Side-chain swaps in a nanobody against a DUF2808 protein

The target was a DUF2808 domain-containing protein from Synechococcus sp.

Target sequence: MNVFRYMMIALLSLGLFPQPSFSKNLLPNIQEAYANPNSTGTVFSNYYILINIGHGNIEALSMTIPKKLGVINGISVIDEAGNKVEMSYTIDNYLVRLSFDKPVHQENLKIVLKSVKDSNINARSWFFYLSAKLRGESDFIPFGTARINTYD

Starting nanobody, numbered sequentially rather than by an antibody scheme: QVQLQESGGGLVQAGGSLRLSCAASGGTSDLYGMAWFRQAPGKAREFAAGILLIPGYTDYEDSVKGRFTISRDNAKNTMYLQMNSLKPEDTAVYYCAAALDYDGGGMPDSSVYDYWGKGTQVTVSS

A model of the two together, with the target as the first chain:
Amino acid sequence: MNVFRYMMIALLSLGLFPQPSFSKNLLPNIQEAYANPNSTGTVFSNYYILINIGHGNIEALSMTIPKKLGVINGISVIDEAGNKVEMSYTIDNYLVRLSFDKPVHQENLKIVLKSVKDSNINARSWFFYLSAKLRGESDFIPFGTARINTYD
Amino acid sequence: QVQLQESGGGLVQAGGSLRLSCAASGGTSDLYGMAWFRQAPGKAREFAAGILLIPGYTDYEDSVKGRFTISRDNAKNTMYLQMNSLKPEDTAVYYCAAALDYDGGGMPDSSVYDYWGKGTQVTVSS
Repeated sequence: MNVFRYMMIALLSLGLFPQPSFSKNLLPNIQEAYANPNSTGTVFSNYYILINIGHGNIEALSMTIPKKLGVINGISVIDEAGNKVEMSYTIDNYLVRLSFDKPVHQENLKIVLKSVKDSNINARSWFFYLSAKLRGESDFIPFGTARINTYD
Repeated sequence: QVQLQESGGGLVQAGGSLRLSCAASGGTSDLYGMAWFRQAPGKAREFAAGILLIPGYTDYEDSVKGRFTISRDNAKNTMYLQMNSLKPEDTAVYYCAAALDYDGGGMPDSSVYDYWGKGTQVTVSS
């Protein structure tokens, strides 16, 4: 078998298929973000940020947190079934770092800010800027902005 | 107190490039973000580009996307705006702004920024 068949195969493989962008499929993306309860007032709320991990092997997440939000009962991560995902976190000024010593096998995670005290009496939007560090990489890479609304 | 000094403005032909610099000094260890705003004659000041210092988020006004690039040199406490493919519509005074305390607002919101420079003129001739 034969030179002609090799030439045809070579020609067909040249300029073959547009490839989808793979690099962005390794980063998480934000699916949803909300407060529950979402009303302004004196009642503490939990703030939830749902992310799809994709196929990346995440080592850590970082998130900005507004200084005016009081997160009283800490931060947890849960899966779709409500089970806790093992992680540790630090808060330094406005920056939260979540660290995952073990590989994260879940496709979806929910970041939970527990017992948030919102001292604002008016409805507003709260912005949270998220970045991820993939295992084997040196840098945190931004992947999205969560917006959480409160209502009168 | 944070002090901001812009430089790099000037006169340039349409299609040309400029690089603006904003040097930050005094109490800069807690800066959370920096931005460029611009004000054309007779118009309100508008957001052009912003950068968060951690984790390095950037944002751009739609009219400058793909033409302007914001960056920062952490060692020099200096923010840059590389402006390419300049148009006469880009003619404005460009202001550097810096945010010390994050209050949960978005980058294009001027009320997020605690400190402002005096501005540098960019003029794009046709």

Binding was never measured; every structure and outcome here is a computed prediction.

In round 1, introducing Y102Q and D103N into CDR3 was predicted to weaken binding greatly. Binder Tyr102 had rested against target Thr64, Ile65, Pro66, Tyr94 and Tyr129, while the backbone of binder Asp103 hydrogen-bonded to target Arg124. The variant could not be placed reliably, leaving the cause open. The starting design remained the template, the best design so far.

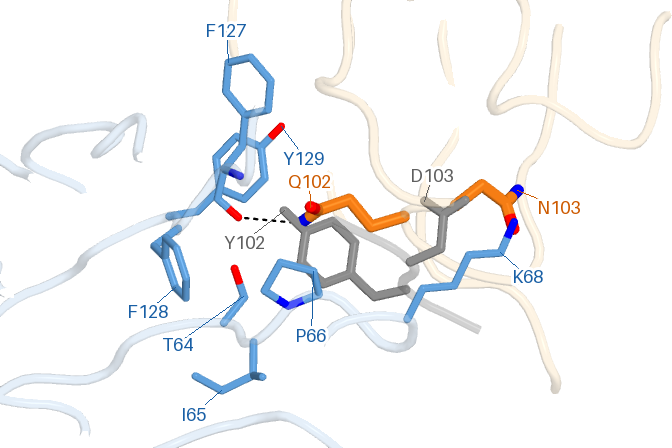
Y102Q and D103N near target Thr64, Pro66 and Tyr129, with old side chains gray, new ones orange and target residues blue. Each close-up shows one of several predicted models, with close polar atoms joined by dashes; some don't hold up in repeat predictions, and the text doesn't count them.

The Y57M and Y102M form in round 2 was expected to grip far less tightly. In CDR2, Tyr57 had covered target Tyr129, Leu130, Pro142 and Gly144 and hydrogen-bonded to the nearby backbone. Trading two rings for flexible chains may have spoiled the fit, but no dependable pose emerged.

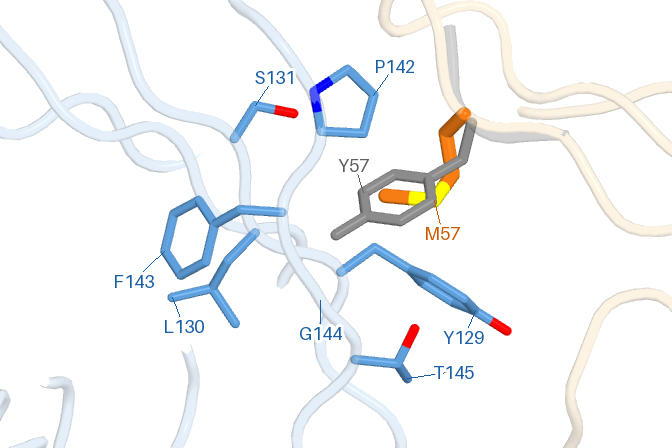
Y57M overlaid on the earlier pose, near target Tyr129, Leu130 and Pro142.

The predicted effect of P55D and Y102T in round 3 was much stronger binding, and the pair entered the template. In CDR2, Pro55 had touched target Ser131; in a shifted pose, Asp55 hydrogen-bonded to target Thr64 and met Leu95. Binder Thr102 exchanged the ring's broad contacts for a hydrogen bond to target Tyr129.

CDR3 lost backbone bonds to target Arg124 and Phe127, but CDR1 gained a hold: the Asp30 backbone bonded to target Lys67, and binder Tyr32 reached target Thr64 and the Ile65 backbone. This reseating may explain the gain, which cannot be assigned to either swap alone.

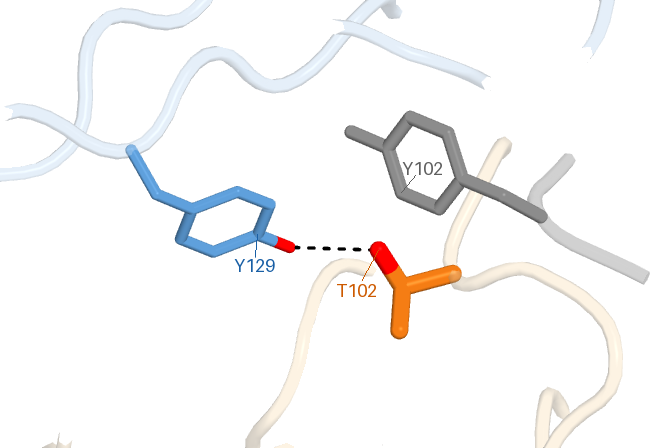
Y102T beside target Tyr129, with the old binder overlaid on the new pose.

For L52S and I54V in round 4, the computed verdict was strongly unfavorable. In CDR2, Leu52 had lain against target Thr64 and Tyr129, and Ile54 against target Thr64, Tyr94 and Leu95. Shortening both probably removed nonpolar contact, although the variant's placement was uncertain.

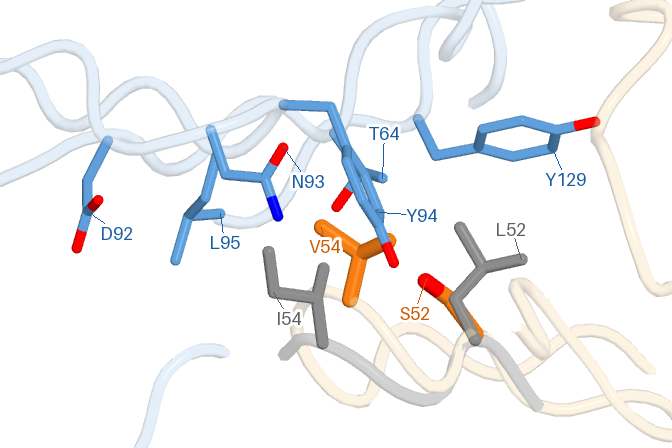
L52S and I54V overlaid on the earlier pose, near target Thr64, Leu95 and Tyr129.

Round 5 paired I54Y with G105V, and the modelled effect on binding was very unfavorable. Binder Tyr54 kept target Tyr94 but lost Thr64 and Leu95, suggesting that the ring was too bulky. In CDR3, Val105 only grazed target Phe127, as glycine had.

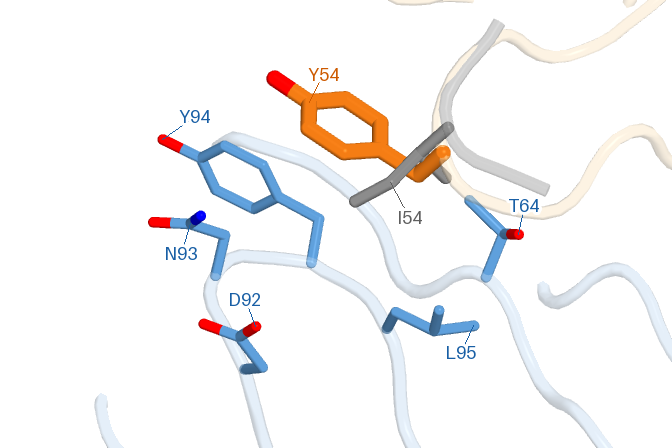
I54Y near target Thr64, Tyr94 and Leu95.

With Y32W and L100S introduced in round 6, binding was predicted to weaken. Binder Trp32 still met target Thr64, Lys67 and Tyr94, but lacked tyrosine's contact with target Tyr129 and its hydrogen bond to the Ile65 backbone. In CDR3, Ser100 preserved leucine's backbone bond to target Lys67, so the visible losses lay at position 32, though neither swap was isolated.

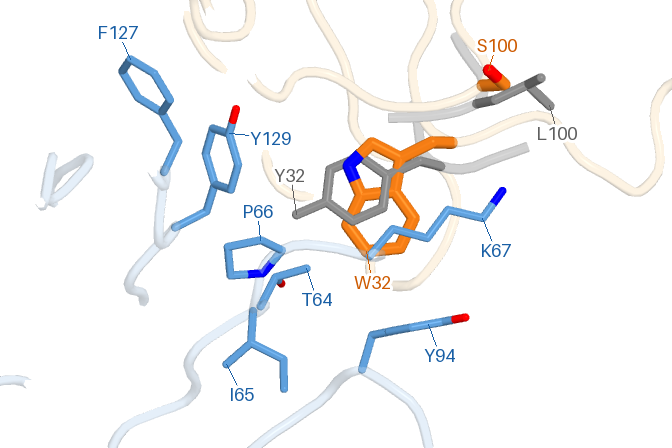
Y32W and L100S near target Ile65, Lys67 and Tyr129.

The Y32D and G105N form in round 7 was modelled as holding much more weakly, with no trustworthy pose. Aspartate put a short, charged group where the binder's ring had spanned target Thr64, Lys67, Tyr94 and Tyr129. Binder Gly105 had made little contact, but its flexibility may have mattered.

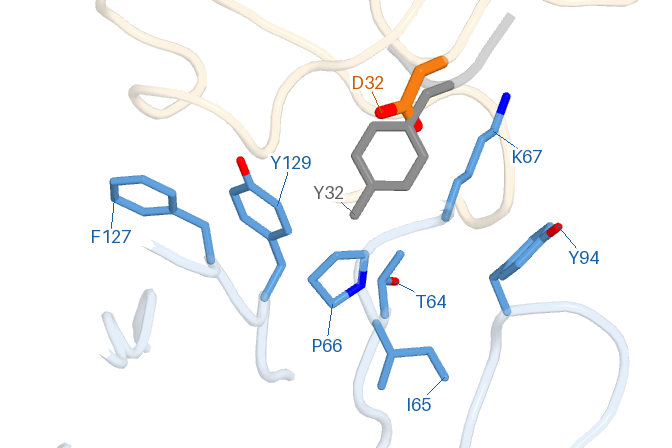
Y32D near target Thr64, Lys67 and Tyr94.

The expected result of Y32A alone in round 8 was much weaker binding. Binder Ala32 scarcely reached target Lys67, binder Thr102 lost its bond to target Tyr129, and binder Asp103 moved from target Arg124 toward Pro66, Lys67 and Lys68. The tyrosine therefore appeared to position neighboring loops as well as make its own contacts.

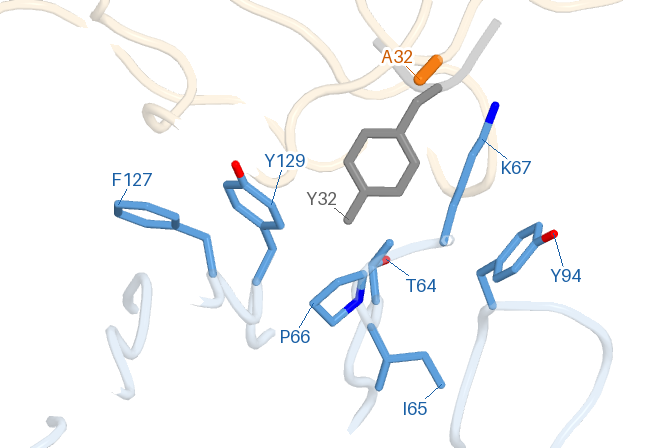
Y32A near target Ile65, Lys67 and Tyr129.

Looking at L52H and G106S in round 9, the predicted verdict was heavily unfavorable. A polar ring replaced the binder's leucine beside target Thr64 and Tyr129, and serine replaced a CDR3 glycine that had skimmed target Phe127 and Tyr129. No reliable arrangement emerged to show which mattered.

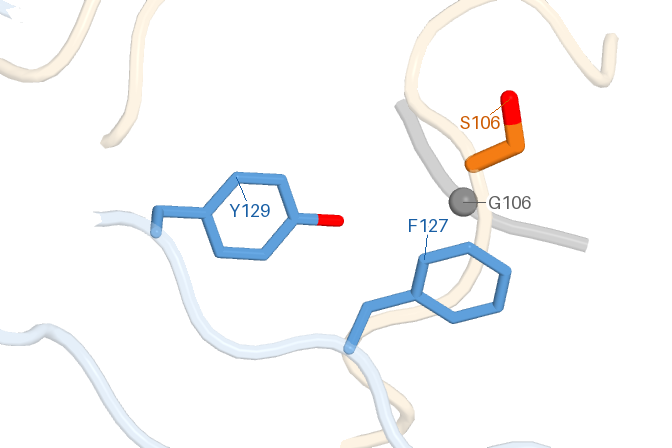
G106S overlaid on the earlier pose, near target Phe127 and Tyr129.

Round 10 tried I54V alone; its computed effect on binding was favorable, and it joined the template. Valine met the same target residues as isoleucine, Thr64, Tyr94 and Leu95, so the contacts did not explain the gain. The result pointed to L52S, or the combination, as the problem in round 4.

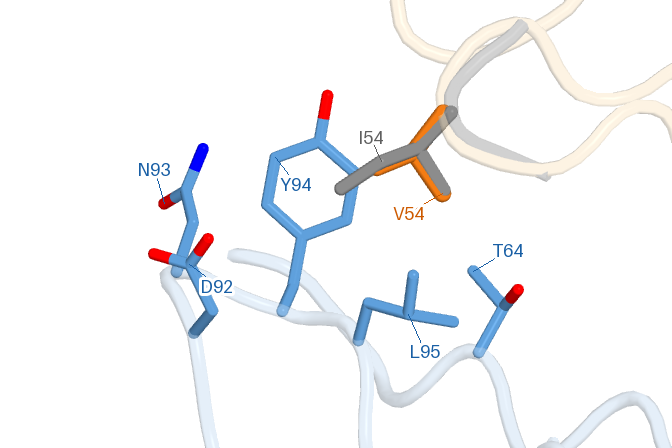
I54V near target Thr64, Tyr94 and Leu95.

Introducing D55N and T102I in round 11 was predicted to weaken binding sharply. In the template, Asp55 hydrogen-bonded to target Ser62 and Thr64, whereas asparagine kept only the Thr64 bond. Binder Ile102, lacking a hydroxyl, lost the bond to target Tyr129, and binder Tyr32 and Val54 also shed contacts. Both polar losses plausibly contributed.

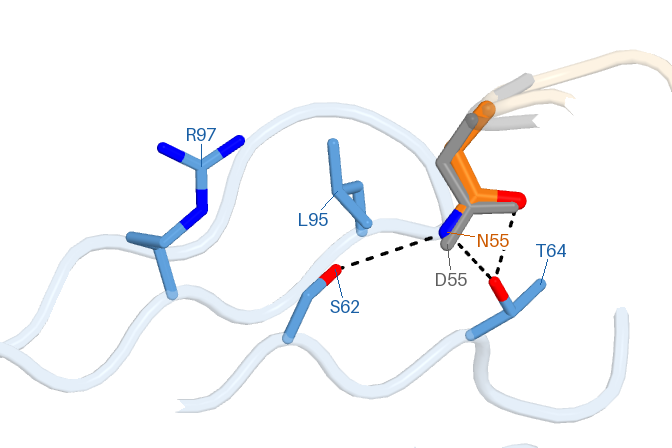
D55N near target Ser62, Thr64, Leu95 and Arg97.

The Y57F and G104N form in round 12 was expected to grip more tightly, and it became the template. Binder Phe57 gave up hydrogen bonds to target Thr145 and the Gly144 backbone but lay against Tyr129, Leu130, Pro142 and Gly144. In CDR3, Asn104 kept glycine's backbone pairing with target Ser125, adding a bond to that backbone and contact with target Arg124. The hydroxyl seemed dispensable, though either swap could have supplied the gain.

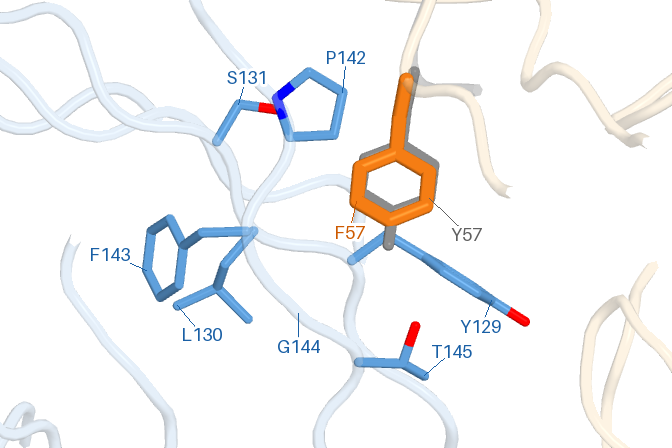
Y57F near target Tyr129, Pro142, Gly144 and Thr145.

The predicted consequence of L52N and G106L in round 13 was far weaker binding. The variant found no convincing position. Asparagine may have been a poor match for the binder's nonpolar contact with target Thr64 and Tyr129, while leucine in place of glycine may have crowded target Phe127.

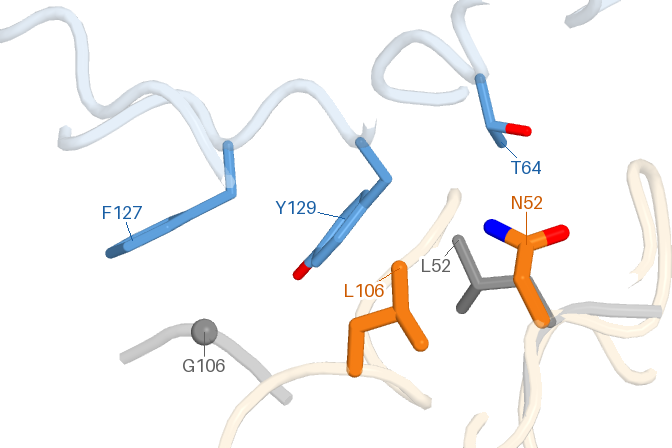
L52N and G106L overlaid on the earlier pose, near target Thr64, Phe127 and Tyr129.

For F57L alone in round 14, the modelled verdict was strongly unfavorable, and the pose became uncertain. Leucine is also hydrophobic, so the target surface from Tyr129 to Pro142 and Gly144 appeared to need the breadth of an aromatic ring.

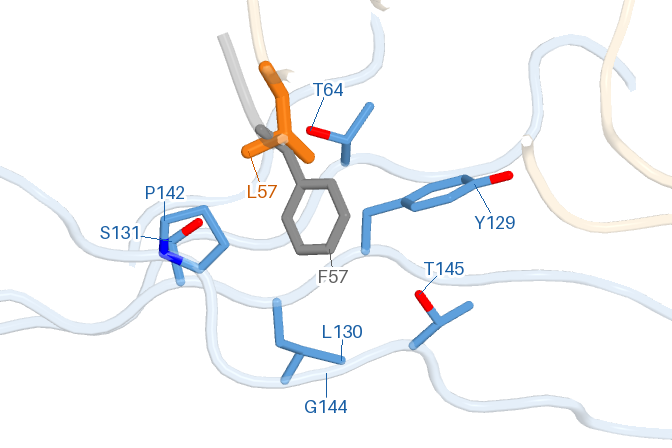
F57L near target Tyr129, Leu130 and Pro142.

Round 15 combined L100F and N104Y, with a large predicted cost to binding. The pose shifted, and binder Phe100 made no lasting contact where leucine's backbone had bonded to target Lys67. Binder Tyr104 merely brushed target Phe127, losing asparagine's hold on target Arg124 and Ser125. The added bulk may have displaced CDR3.

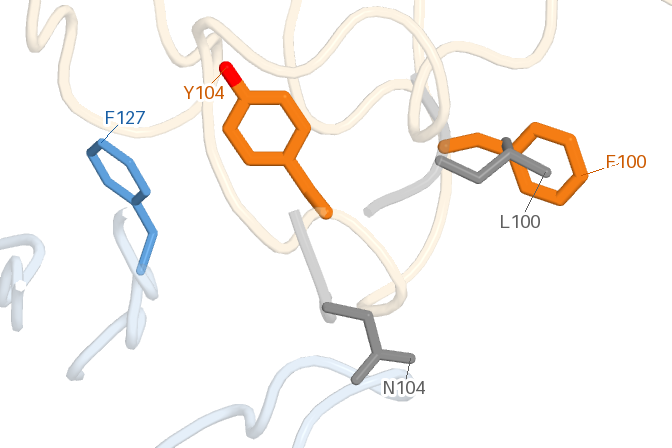
L100F and N104Y with target Phe127, the old binder overlaid on the new pose.

With L52Y and T58I introduced in round 16, binding was expected to fall steeply. Tyrosine may have been too large for leucine's place against target Thr64 and Tyr129, while binder Thr58 had been only marginally in contact with target Pro142. Without a credible pose, that reading stayed tentative.

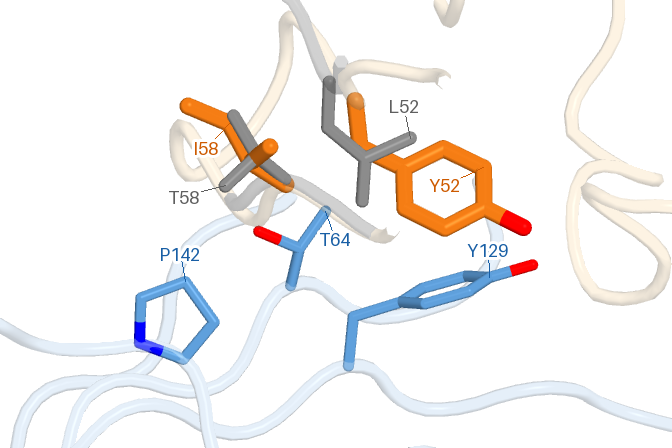
L52Y and T58I overlaid on the earlier pose, near target Thr64, Tyr129 and Pro142.

The F57M and G106H form in round 17 was predicted to hold far less tightly and could not be seated with confidence. Removing the binder's ring from target Tyr129 and Pro142 echoed round 14, though histidine in place of CDR3's Gly106 may also have hurt.

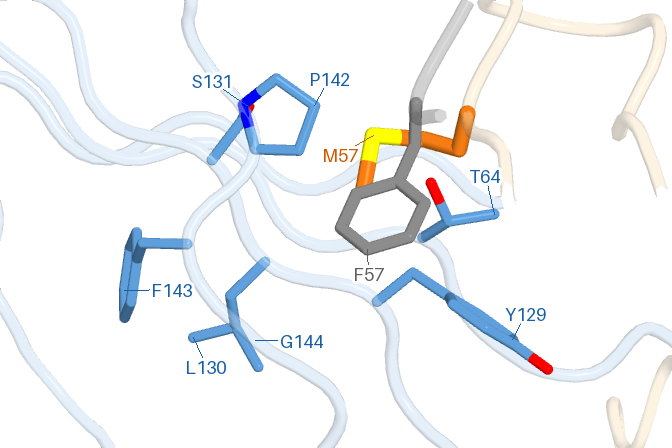
F57M near target Tyr129, Pro142 and Gly144.

The computed effect of D103N and G105V in round 18 was much weaker binding. Binder Asp103 had formed a salt bridge with target Arg124 and leaned on Trp126; neutral Asn103 made only glancing contacts, as did Val105. The binder also lost Asp101's salt bridge to target Lys68 and its Thr102 and Asn104 bonds to target Tyr129 and Ser125, respectively. Losing either charge or flexibility could have unsettled the loop.

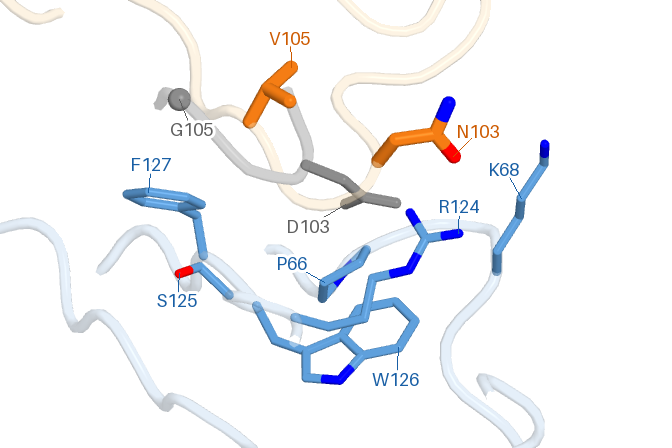
D103N and G105V near target Lys68, Arg124, Trp126 and Phe127.

The best design overall came from round 12 and carried I54V, P55D, Y57F, Y102T and G104N. It was predicted to bind far better than the start, with a confidently modelled interface.

Final sequence: QVQLQESGGGLVQAGGSLRLSCAASGGTSDLYGMAWFRQAPGKAREFAAGILLVDGFTDYEDSVKGRFTISRDNAKNTMYLQMNSLKPEDTAVYYCAAALDTDNGGMPDSSVYDYWGKGTQVTVSS

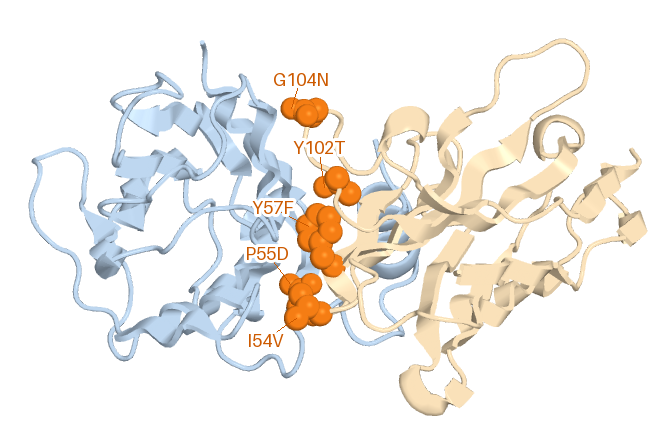
The final complex, with the target pale blue, the binder pale orange and side chains changed from the start as orange spheres.

The predictions favored two aromatic anchors on the binder, each supported by a single swap: Tyr32 against target Thr64, Lys67 and Tyr129, bonding to the Ile65 backbone, and a ring at 57 over target Tyr129, Leu130, Pro142 and Gly144. Between them, modest aliphatic side chains fared best, with binder Leu52 on target Thr64 and Tyr129 and binder Val54 on target Thr64 and Leu95.

Around this core they favored polar binder residues, on evidence from paired swaps: Asp55 for target Ser62 and Thr64, Thr102 for target Tyr129, Asp103 for target Arg124 and Asn104 for the target's Ser125 backbone. Binder Asp101 paired with target Lys68 but was never varied. The predictions argued against removing either ring and, less directly, against polar or aromatic residues at 52, bulk at 54, 100 or 104, neutralizing Asp55 or Asp103, and replacing Gly105 or Gly106.